Editing a nanobody against a bacterial four helix bundle protein

The surface this nanobody covers on its target, a bacterial four helix bundle protein, takes in the N-terminal tail, the start of the first helix, a stretch in the middle of the chain and one face of the last helix. All structures and outcomes here are computed, and experiments might show different effects on binding.

Target: MSTKIEKFEDLIAWQKARKLTVRIYETTGGGSFARDFNLKDQIRRASVSVMPNIAEGFQRNSAADFHRFLVMAKGSCAELRNQLYIALDVAHIPGDEFNSLMREAIEVARIIGGLRAAVQRRRAKPESAS

Starting nanobody: QVQLQESGGGLVQPGGSLRLSCAASGSIFSFIEVGWYRQAPGKQRELVAAIVDETLLYYADSVKGRFTISRDNAKNTVYLQMNSLKPEDTAVYYCTALADDDLGFYWGQGTQVTVSS

Structure prediction before any mutation:
């Protein structure tokens, strides 16, 4: 007999966002990046906000709320991806590190997008249909 | 109530293959997210492979290229094909699913996989 579990930690989007956030803190913690207070703060803020949006959306236990929070999480991913381009262009990170971080950020965004799409399909279906 | 049942575990030699199955039963049931976790004695549970929104696949680095997750929507069943098995793959394997209708996670009881010569 299976018991229903409501732990946001089980969401793959959250797990992957957690790993990405750690990488962002590692990358921004050294060299010229660490000395660029403005960009460092903005990119860290964008990456950190992905996790709580996923977690809060899930814990509200409502398809409409979960969808709304996933849209916000995807927006935070877009901001993070934008800031990675800036970090590359001002030479805070080399091209290979940029490619690796961007690949991971895109993967997180794709997982969030898939989850959002599945939740949206649930919202669109009438509960009264048998 | 949603129920998940794993099968297909067993004893296999290094280099061998196993196919795990996870059948969902109960009320009408659809998955937003399905996955396989594993846990060796005394170790933490780890995510092995997952499908999100039917087509987005995830694999742990330790199993990439060796394991393949798939699903059969008509049978409401999820599979894990495990090839080139190693002793470190020895664990209890658990199927999980995030159910569409109640946004809850469900876990199976687990199936033992032992890789030993």
């Amino acid at each position: 007999m299976s018991t229903k579990i409501e732990k946001f930690e089980d969401l793959i989007a959250w797990q992957k966002a957690r790993k990405l956030t750690v990488r962002i803190y590692e990358t921004t913690g050294g060299g010229s990046f660490a000395r660029d207070f403005n960009l460092k703060d903005q990119i860290r803020r964008a990456s950190v906000s992905v996790m709580p949006n996923i977690a809060e959306g899930f814990q509200r236990n409502s398809a409409a709320d979960f969808h709304r929070f996933l849209v916000m999480a995807k927006g935070s991913c877009a901001e993070l991806r934008n800031q990675l381009y800036i970090a590359l262009d001002v030479a805070h990170i080399p091209g290979d590190e940029f490619n690796s971080l961007m690949r991971e950020a895109i993967e997180v965004a794709r997982i969030i997008g898939g989850l959002r799409a599945a939740v949206q399909r649930r919202r669109a279906k009438p509960e009264s249909a048998s | 109530q949603v129920q998940l049942q794993e099968s297909g575990g067993g004893l296999v030699q290094p280099g061998g293959s196993l196919r795990l199955s996870c059948a969902a039963s109960g009320s009408i049931f659809s998955f937003i997210e399905v996955g396989w976790y594993r846990q060796a004695p005394g170790k933490q549970r780890e995510l092995v492979a997952a499908i999100v929104d039917e087509t987005l696949l995830y694999y742990a680095d330790s199993v990439k290229g060796r394991f393949t997750i798939s699903r059969d929507n008509a049978k409401n069943t999820v599979y894990l094909q495990m090839n080139s098995l190693k002793p470190e793959d020895t664990a209890v394997y658990y199927c999980t699913a995030l159910a569409d209708d109640d946004l809850g996670f469900y876990w199976g009881q687990g199936t033992q996989v032992t890789v030993s010569s």

Numbering runs sequentially along each chain and follows no antibody scheme. Edited residues belong to the binder, and target residues are always marked as such. The starting design is the first running best.

1. The first mutant has phenylalanine in place of CDR1 Glu33, which rests on target Ile12, and tyrosine in place of CDR3 Leu103, which grazes target Phe58, Asn61 and Phe66. The modeled complex is likely far looser than with the running best. No reliable pose emerges, and either ring may be too bulky.

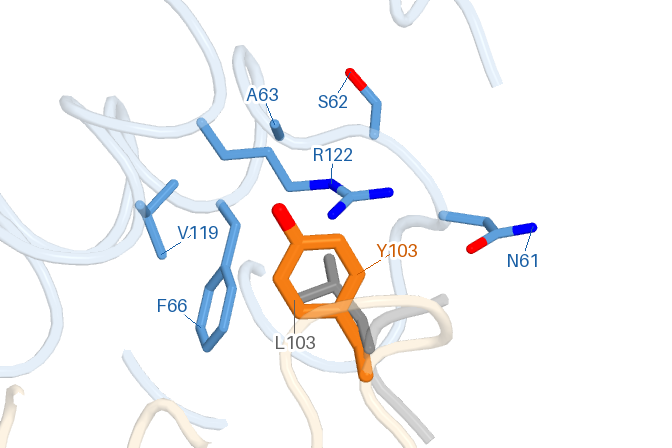
Tyrosine in place of Leu103 near target Asn61, Ser62 and Phe66, with the old side chain gray, the new one orange and target residues blue. Each close-up shows one of several predicted models, with close polar atoms joined by dashes; the text counts only contacts that most of the models share.

2. Valine goes in place of CDR1 Ile32, which touches target Ala118, and leucine in place of CDR3 Tyr106, which lies along target Ser2, Thr3 and Lys4. Carrying these edits, the binder is predicted to attach much less firmly. Its placement is uncertain, so neither smaller side chain can be singled out.

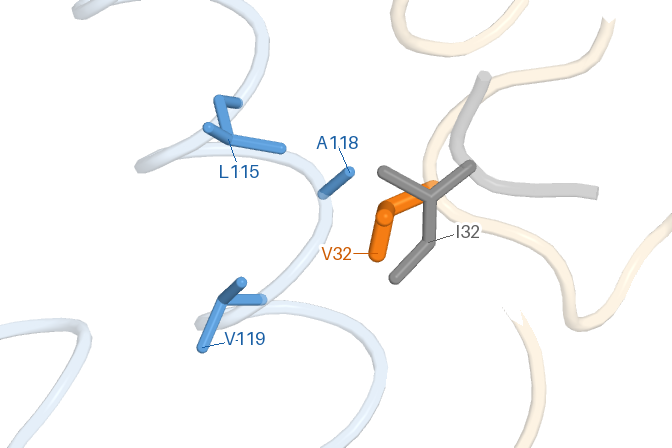
Valine in place of Ile32 near target Leu115, Ala118 and Val119.

3. Valine in place of Ile32 returns, with glycine in place of CDR2 Asp53, which sits against target Gly114 and forms a salt bridge with target Arg121. Once these edits are introduced, the predicted interaction weakens. Val32 touches target Leu115 and Ala118, Gly53 only brushes the helix, and binder Glu54 takes over the salt bridge. These contacts do not clearly explain the loss.

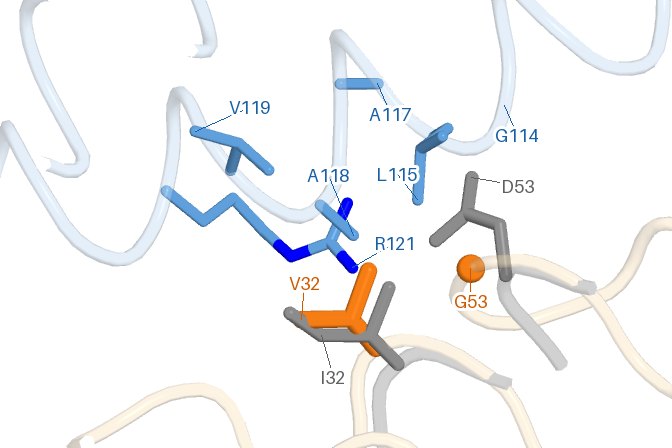
Glycine in place of Asp53 and valine in place of Ile32 near target Gly114, Ala118 and Arg121.

4. This mutant has methionine in place of CDR2 Ala50, beside target Ile12, and glutamate in place of CDR3 Phe105. That phenylalanine contacts target Ile5, Asp10, Leu11 and Phe58, and its backbone hydrogen-bonds to that of target Ile5. Modeling suggests that the pair greatly loosens binding. No dependable pose results. A carboxylate probably suits this largely oily patch poorly, though Met50 may also contribute.

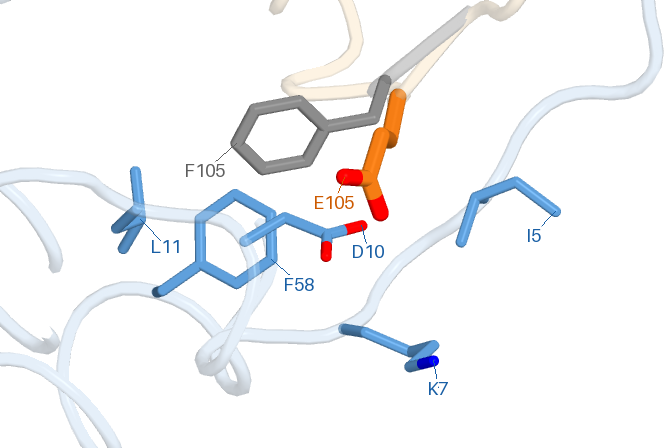
Glutamate in place of Phe105, laid onto the earlier design's pose, near target Ile5, Asp10, Leu11 and Phe58.

5. Glutamate goes in place of CDR3 Asp102, which touches target Lys4 and shares a backbone hydrogen bond with it, and glycine in place of Tyr106, also against the target's tail. Given these edits, the binder is expected to bind far worse. The complex cannot be placed with confidence. Glycine may leave CDR3 too flexible, but its effect is not isolated.

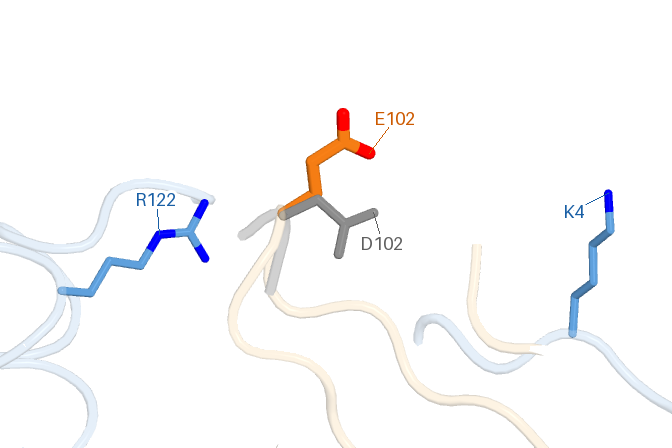
Glutamate in place of Asp102, with target Lys4 and Arg122.

6. Next come tryptophan in place of CDR2 Leu56, which leans on target Arg110, and arginine in place of Tyr106, along the target's tail. The modeled complex is likely about as tight as with the running best, which stays. Trp56 spreads over target Glu107, Arg110 and Ile111, while Arg106 keeps all three tail neighbors. Position 106 apparently can do without a ring, and the added contacts bring no net gain.

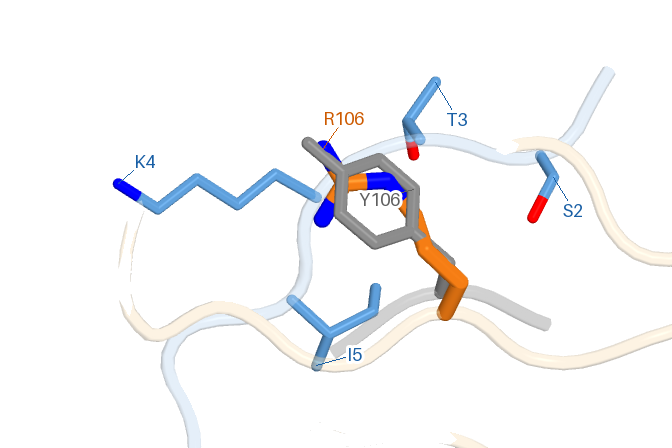
Arginine in place of Tyr106 along target Ser2, Thr3, Lys4 and Ile5.

7. This mutant has glutamate in place of Asp53, the partner of target Arg121, and tryptophan in place of Tyr106, on the target's tail. Carrying both, the binder is expected to attach far less firmly. Glu53 keeps the salt bridge and adds a hydrogen bond to the backbone of target Ala118. However, position 106 loses target Thr3 and binder Phe105 loses its packing on target Ile5, so a disturbed fit along the tail may be responsible.

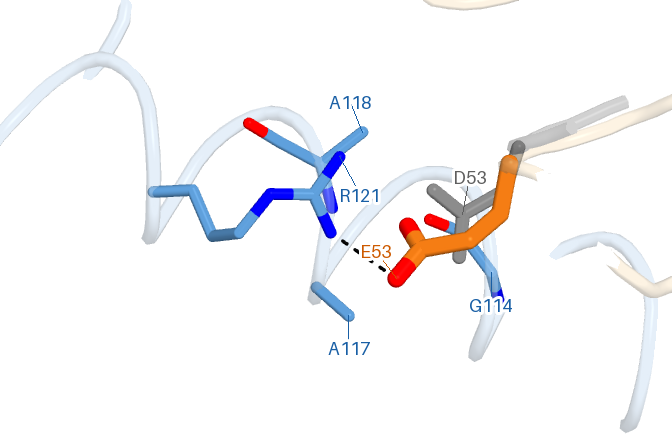
Glutamate in place of Asp53 near target Gly114, Ala118 and Arg121.

8. Alanine goes in place of both Leu56, against target Arg110, and CDR3 Leu98, which skims target Leu11, Phe58 and Leu115. Lysine goes in place of Leu103, near target Phe58 and Phe66. Once these are introduced, the predicted interaction weakens sharply. No trustworthy pose remains, plausibly because three leucines take much nonpolar surface with them.

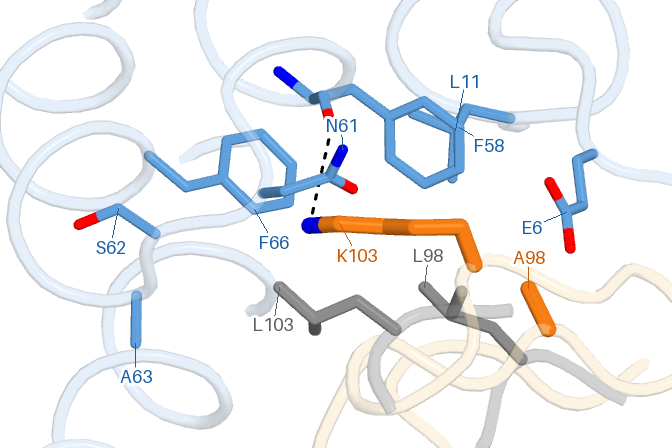
Lysine in place of Leu103 and alanine in place of Leu98 near target Leu11, Phe58 and Phe66.

9. Here lysine goes in place of Asp53, beside target Arg121, serine in place of Asp100 and asparagine in place of Asp101. Both CDR3 aspartates share backbone hydrogen bonds with target Arg122, and Asp100 also packs against it and forms a salt bridge. Modeling suggests that these edits greatly loosen binding. The pose is unresolved. Removing three acids and adding a base probably suits this arginine-rich helix poorly.

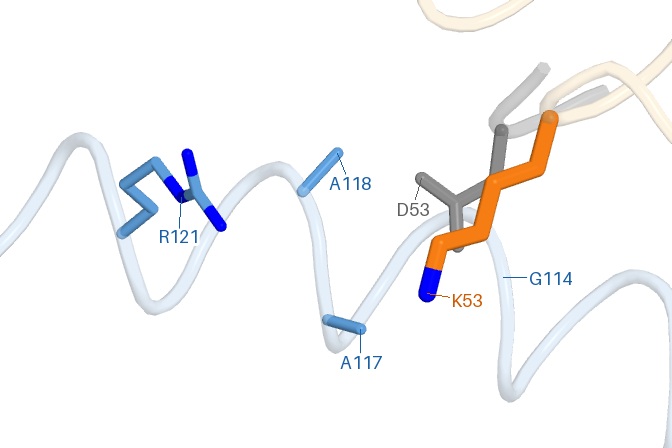
Lysine in place of Asp53 near target Gly114, Ala118 and Arg121.

10. This mutant has glutamine in place of Glu33, on target Ile12, and leucine in place of Asp100, paired with target Arg122. Given these edits, the binder is predicted to bind better, and it becomes the running best. Gln33 hydrogen-bonds to the backbone of target Asp10 and Ile12 and touches target Leu11 and Ile12. Leu100 gives up the salt bridge but keeps the packing and backbone bond with target Arg122. An amide can donate hydrogen bonds where a carboxylate cannot, and leucine suits arginine's aliphatic stem, so either edit may help.

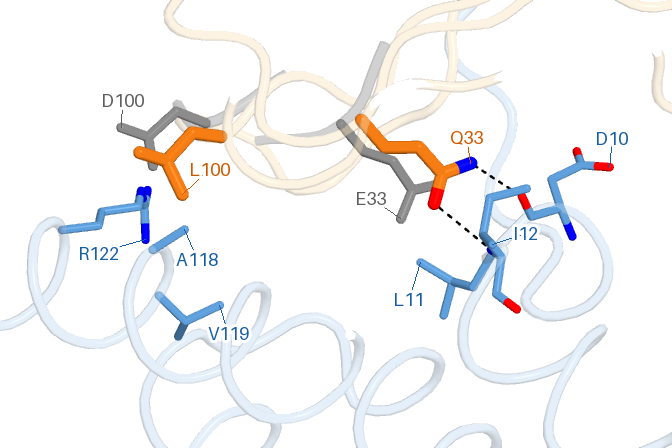
Glutamine in place of Glu33 and leucine in place of Asp100 near target Asp10, Ile12 and Arg122.

11. With Gln33 and Leu100 carried forward, glycine goes in place of Asp53, still paired with target Arg121. Aspartate goes in place of CDR2 Glu54, which has no lasting contact, and alanine in place of CDR3 Gly104, which grazes target Lys4 and Ile5. The modeled complex is likely tighter, and all three edits join the running best. Asp54 forms salt bridges with target Arg121 and Arg122, Gly53 lightly touches the helix, and Ala104 rests on target Lys4. Shifting the acid along one position may serve both arginines. Gly53 also appeared in mutant 3, so its value may depend on the accompanying edits.

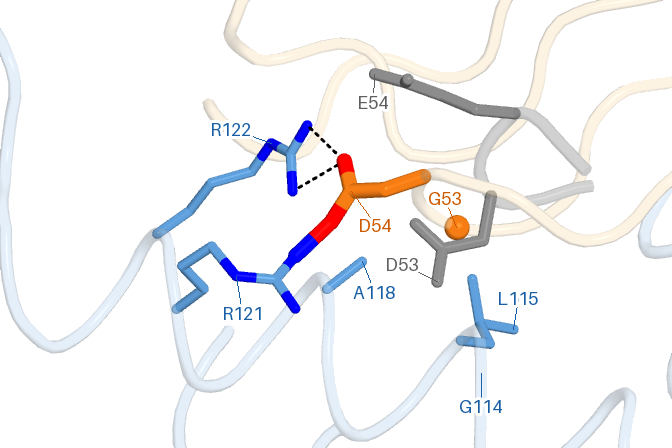
Glycine in place of Asp53 and aspartate in place of Glu54 near target Gly114, Arg121 and Arg122.

12. Threonine goes in place of CDR1 Ser30, which brushes target Arg122, and glutamate in place of Gly53, near target Gly114. Aspartate goes in place of Leu103, now nestled against target Phe58, Asn61, Ser62 and Phe66. Carrying these, the binder is predicted to attach much less firmly. No convincing pose is found. Charge beside two aromatic rings is one plausible cause, and crowding at position 53 is another.

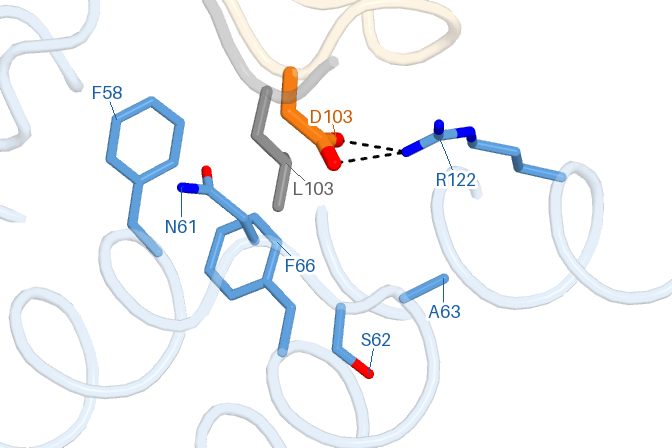
Aspartate in place of Leu103 near target Phe58, Asn61, Ser62 and Phe66.

13. This mutant has glutamine in place of Ser30, at the edge of target Arg122, and aspartate in place of Phe105, which covers target Asp10, Leu11 and Phe58. Once they are introduced, the predicted interaction weakens greatly. Gln30 makes only glancing contacts. Asp105 loses target Leu11, Phe58 and the backbone bond to target Ile5, and sits near the like charge of target Asp10. Lost packing and repulsion would also fit the result with Glu105.

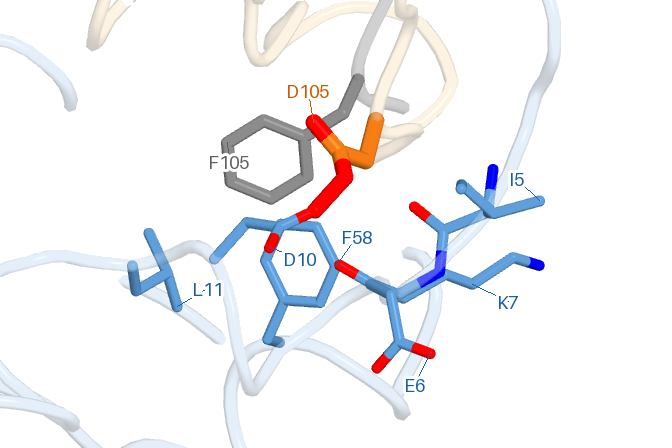
Aspartate in place of Phe105 near target Ile5, Asp10, Leu11 and Phe58.

14. Valine goes in place of both Gly53, which skims the target's last helix, and Asp54, which bridges target Arg121 and Arg122. Modeling suggests that this loosens binding by a wide margin. Val53 presses on target Gly114 and Leu115, while Val54 finds no steady partner. Binder Phe29 and Ile32 lose target Arg122, although binder Asp101 gains a salt bridge to it. Asp54 may normally hold that arginine against CDR1.

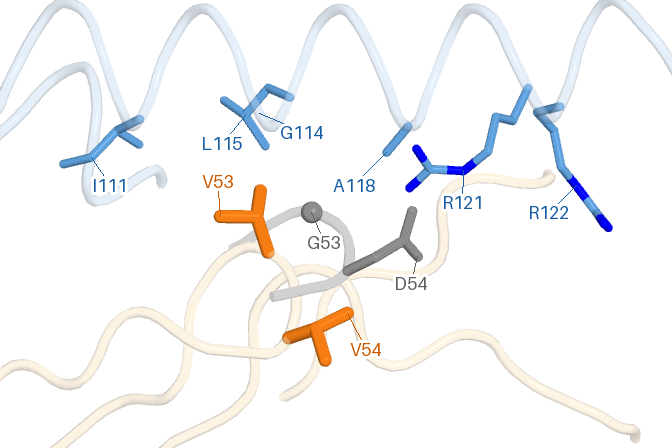
Valine in place of Gly53 and Asp54 near target Gly114, Leu115, Arg121 and Arg122.

15. Asparagine goes in place of Asp54, the partner of both target arginines, and alanine in place of Leu100, which touches target Ala63, Val119 and Arg122. Given these edits, the binder is predicted to bind worse. Asn54 merely grazes target Arg121, Ala100 keeps only target Arg122, and binder Phe29 and Ile32 again lose that arginine. Both the missing charge and the reduced packing could matter.

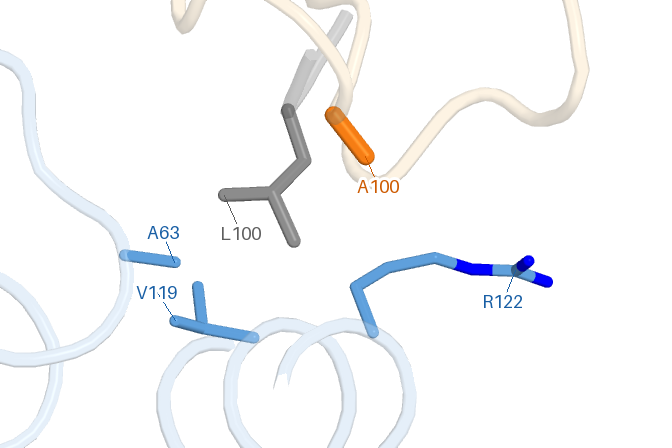
Alanine in place of Leu100 near target Ala63, Val119 and Arg122.

The best design overall is mutant 11, carrying Gln33, Gly53, Asp54, Leu100 and Ala104. It is predicted to bind far better than the start, with a confidently modeled interface.

Final nanobody: QVQLQESGGGLVQPGGSLRLSCAASGSIFSFIQVGWYRQAPGKQRELVAAIVGDTLLYYADSVKGRFTISRDNAKNTVYLQMNSLKPEDTAVYYCTALALDDLAFYWGQGTQVTVSS

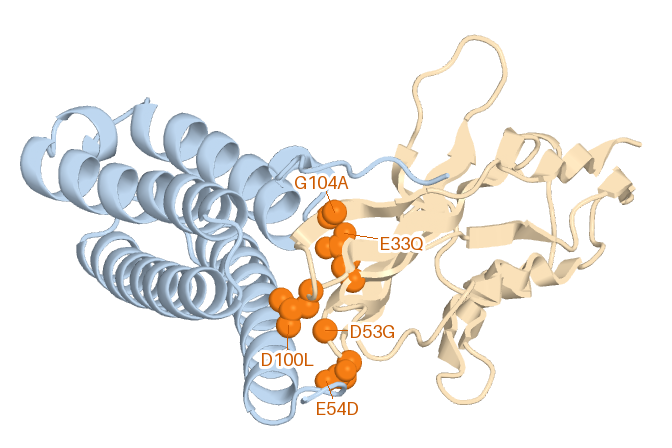
The whole final complex, with the target pale blue, the binder pale orange and side chains that differ from the start as orange spheres.

Against this target, the predictions favor a nonpolar center with well-placed polar partners, though no edit was tested alone. Binder Phe105 covers target Leu11 and Phe58, Leu103 lies against target Phe58 and Phe66, and Leu100 meets target Ala63, Val119 and Arg122. Ile32 rests on the last helix, and Ala104 on target Lys4. A neutral amide at binder position 33 suits the backbone around target Ile12, while glycine at 53 followed by aspartate at 54 suits the helix bearing target Arg121 and Arg122.

The predictions disfavor mutants with an acid at binder position 105, a charge or tyrosine at 103, valine at 32, or glutamate, lysine or valine at 53. They also disfavor those that lose the charge at 54 or shrink Leu100.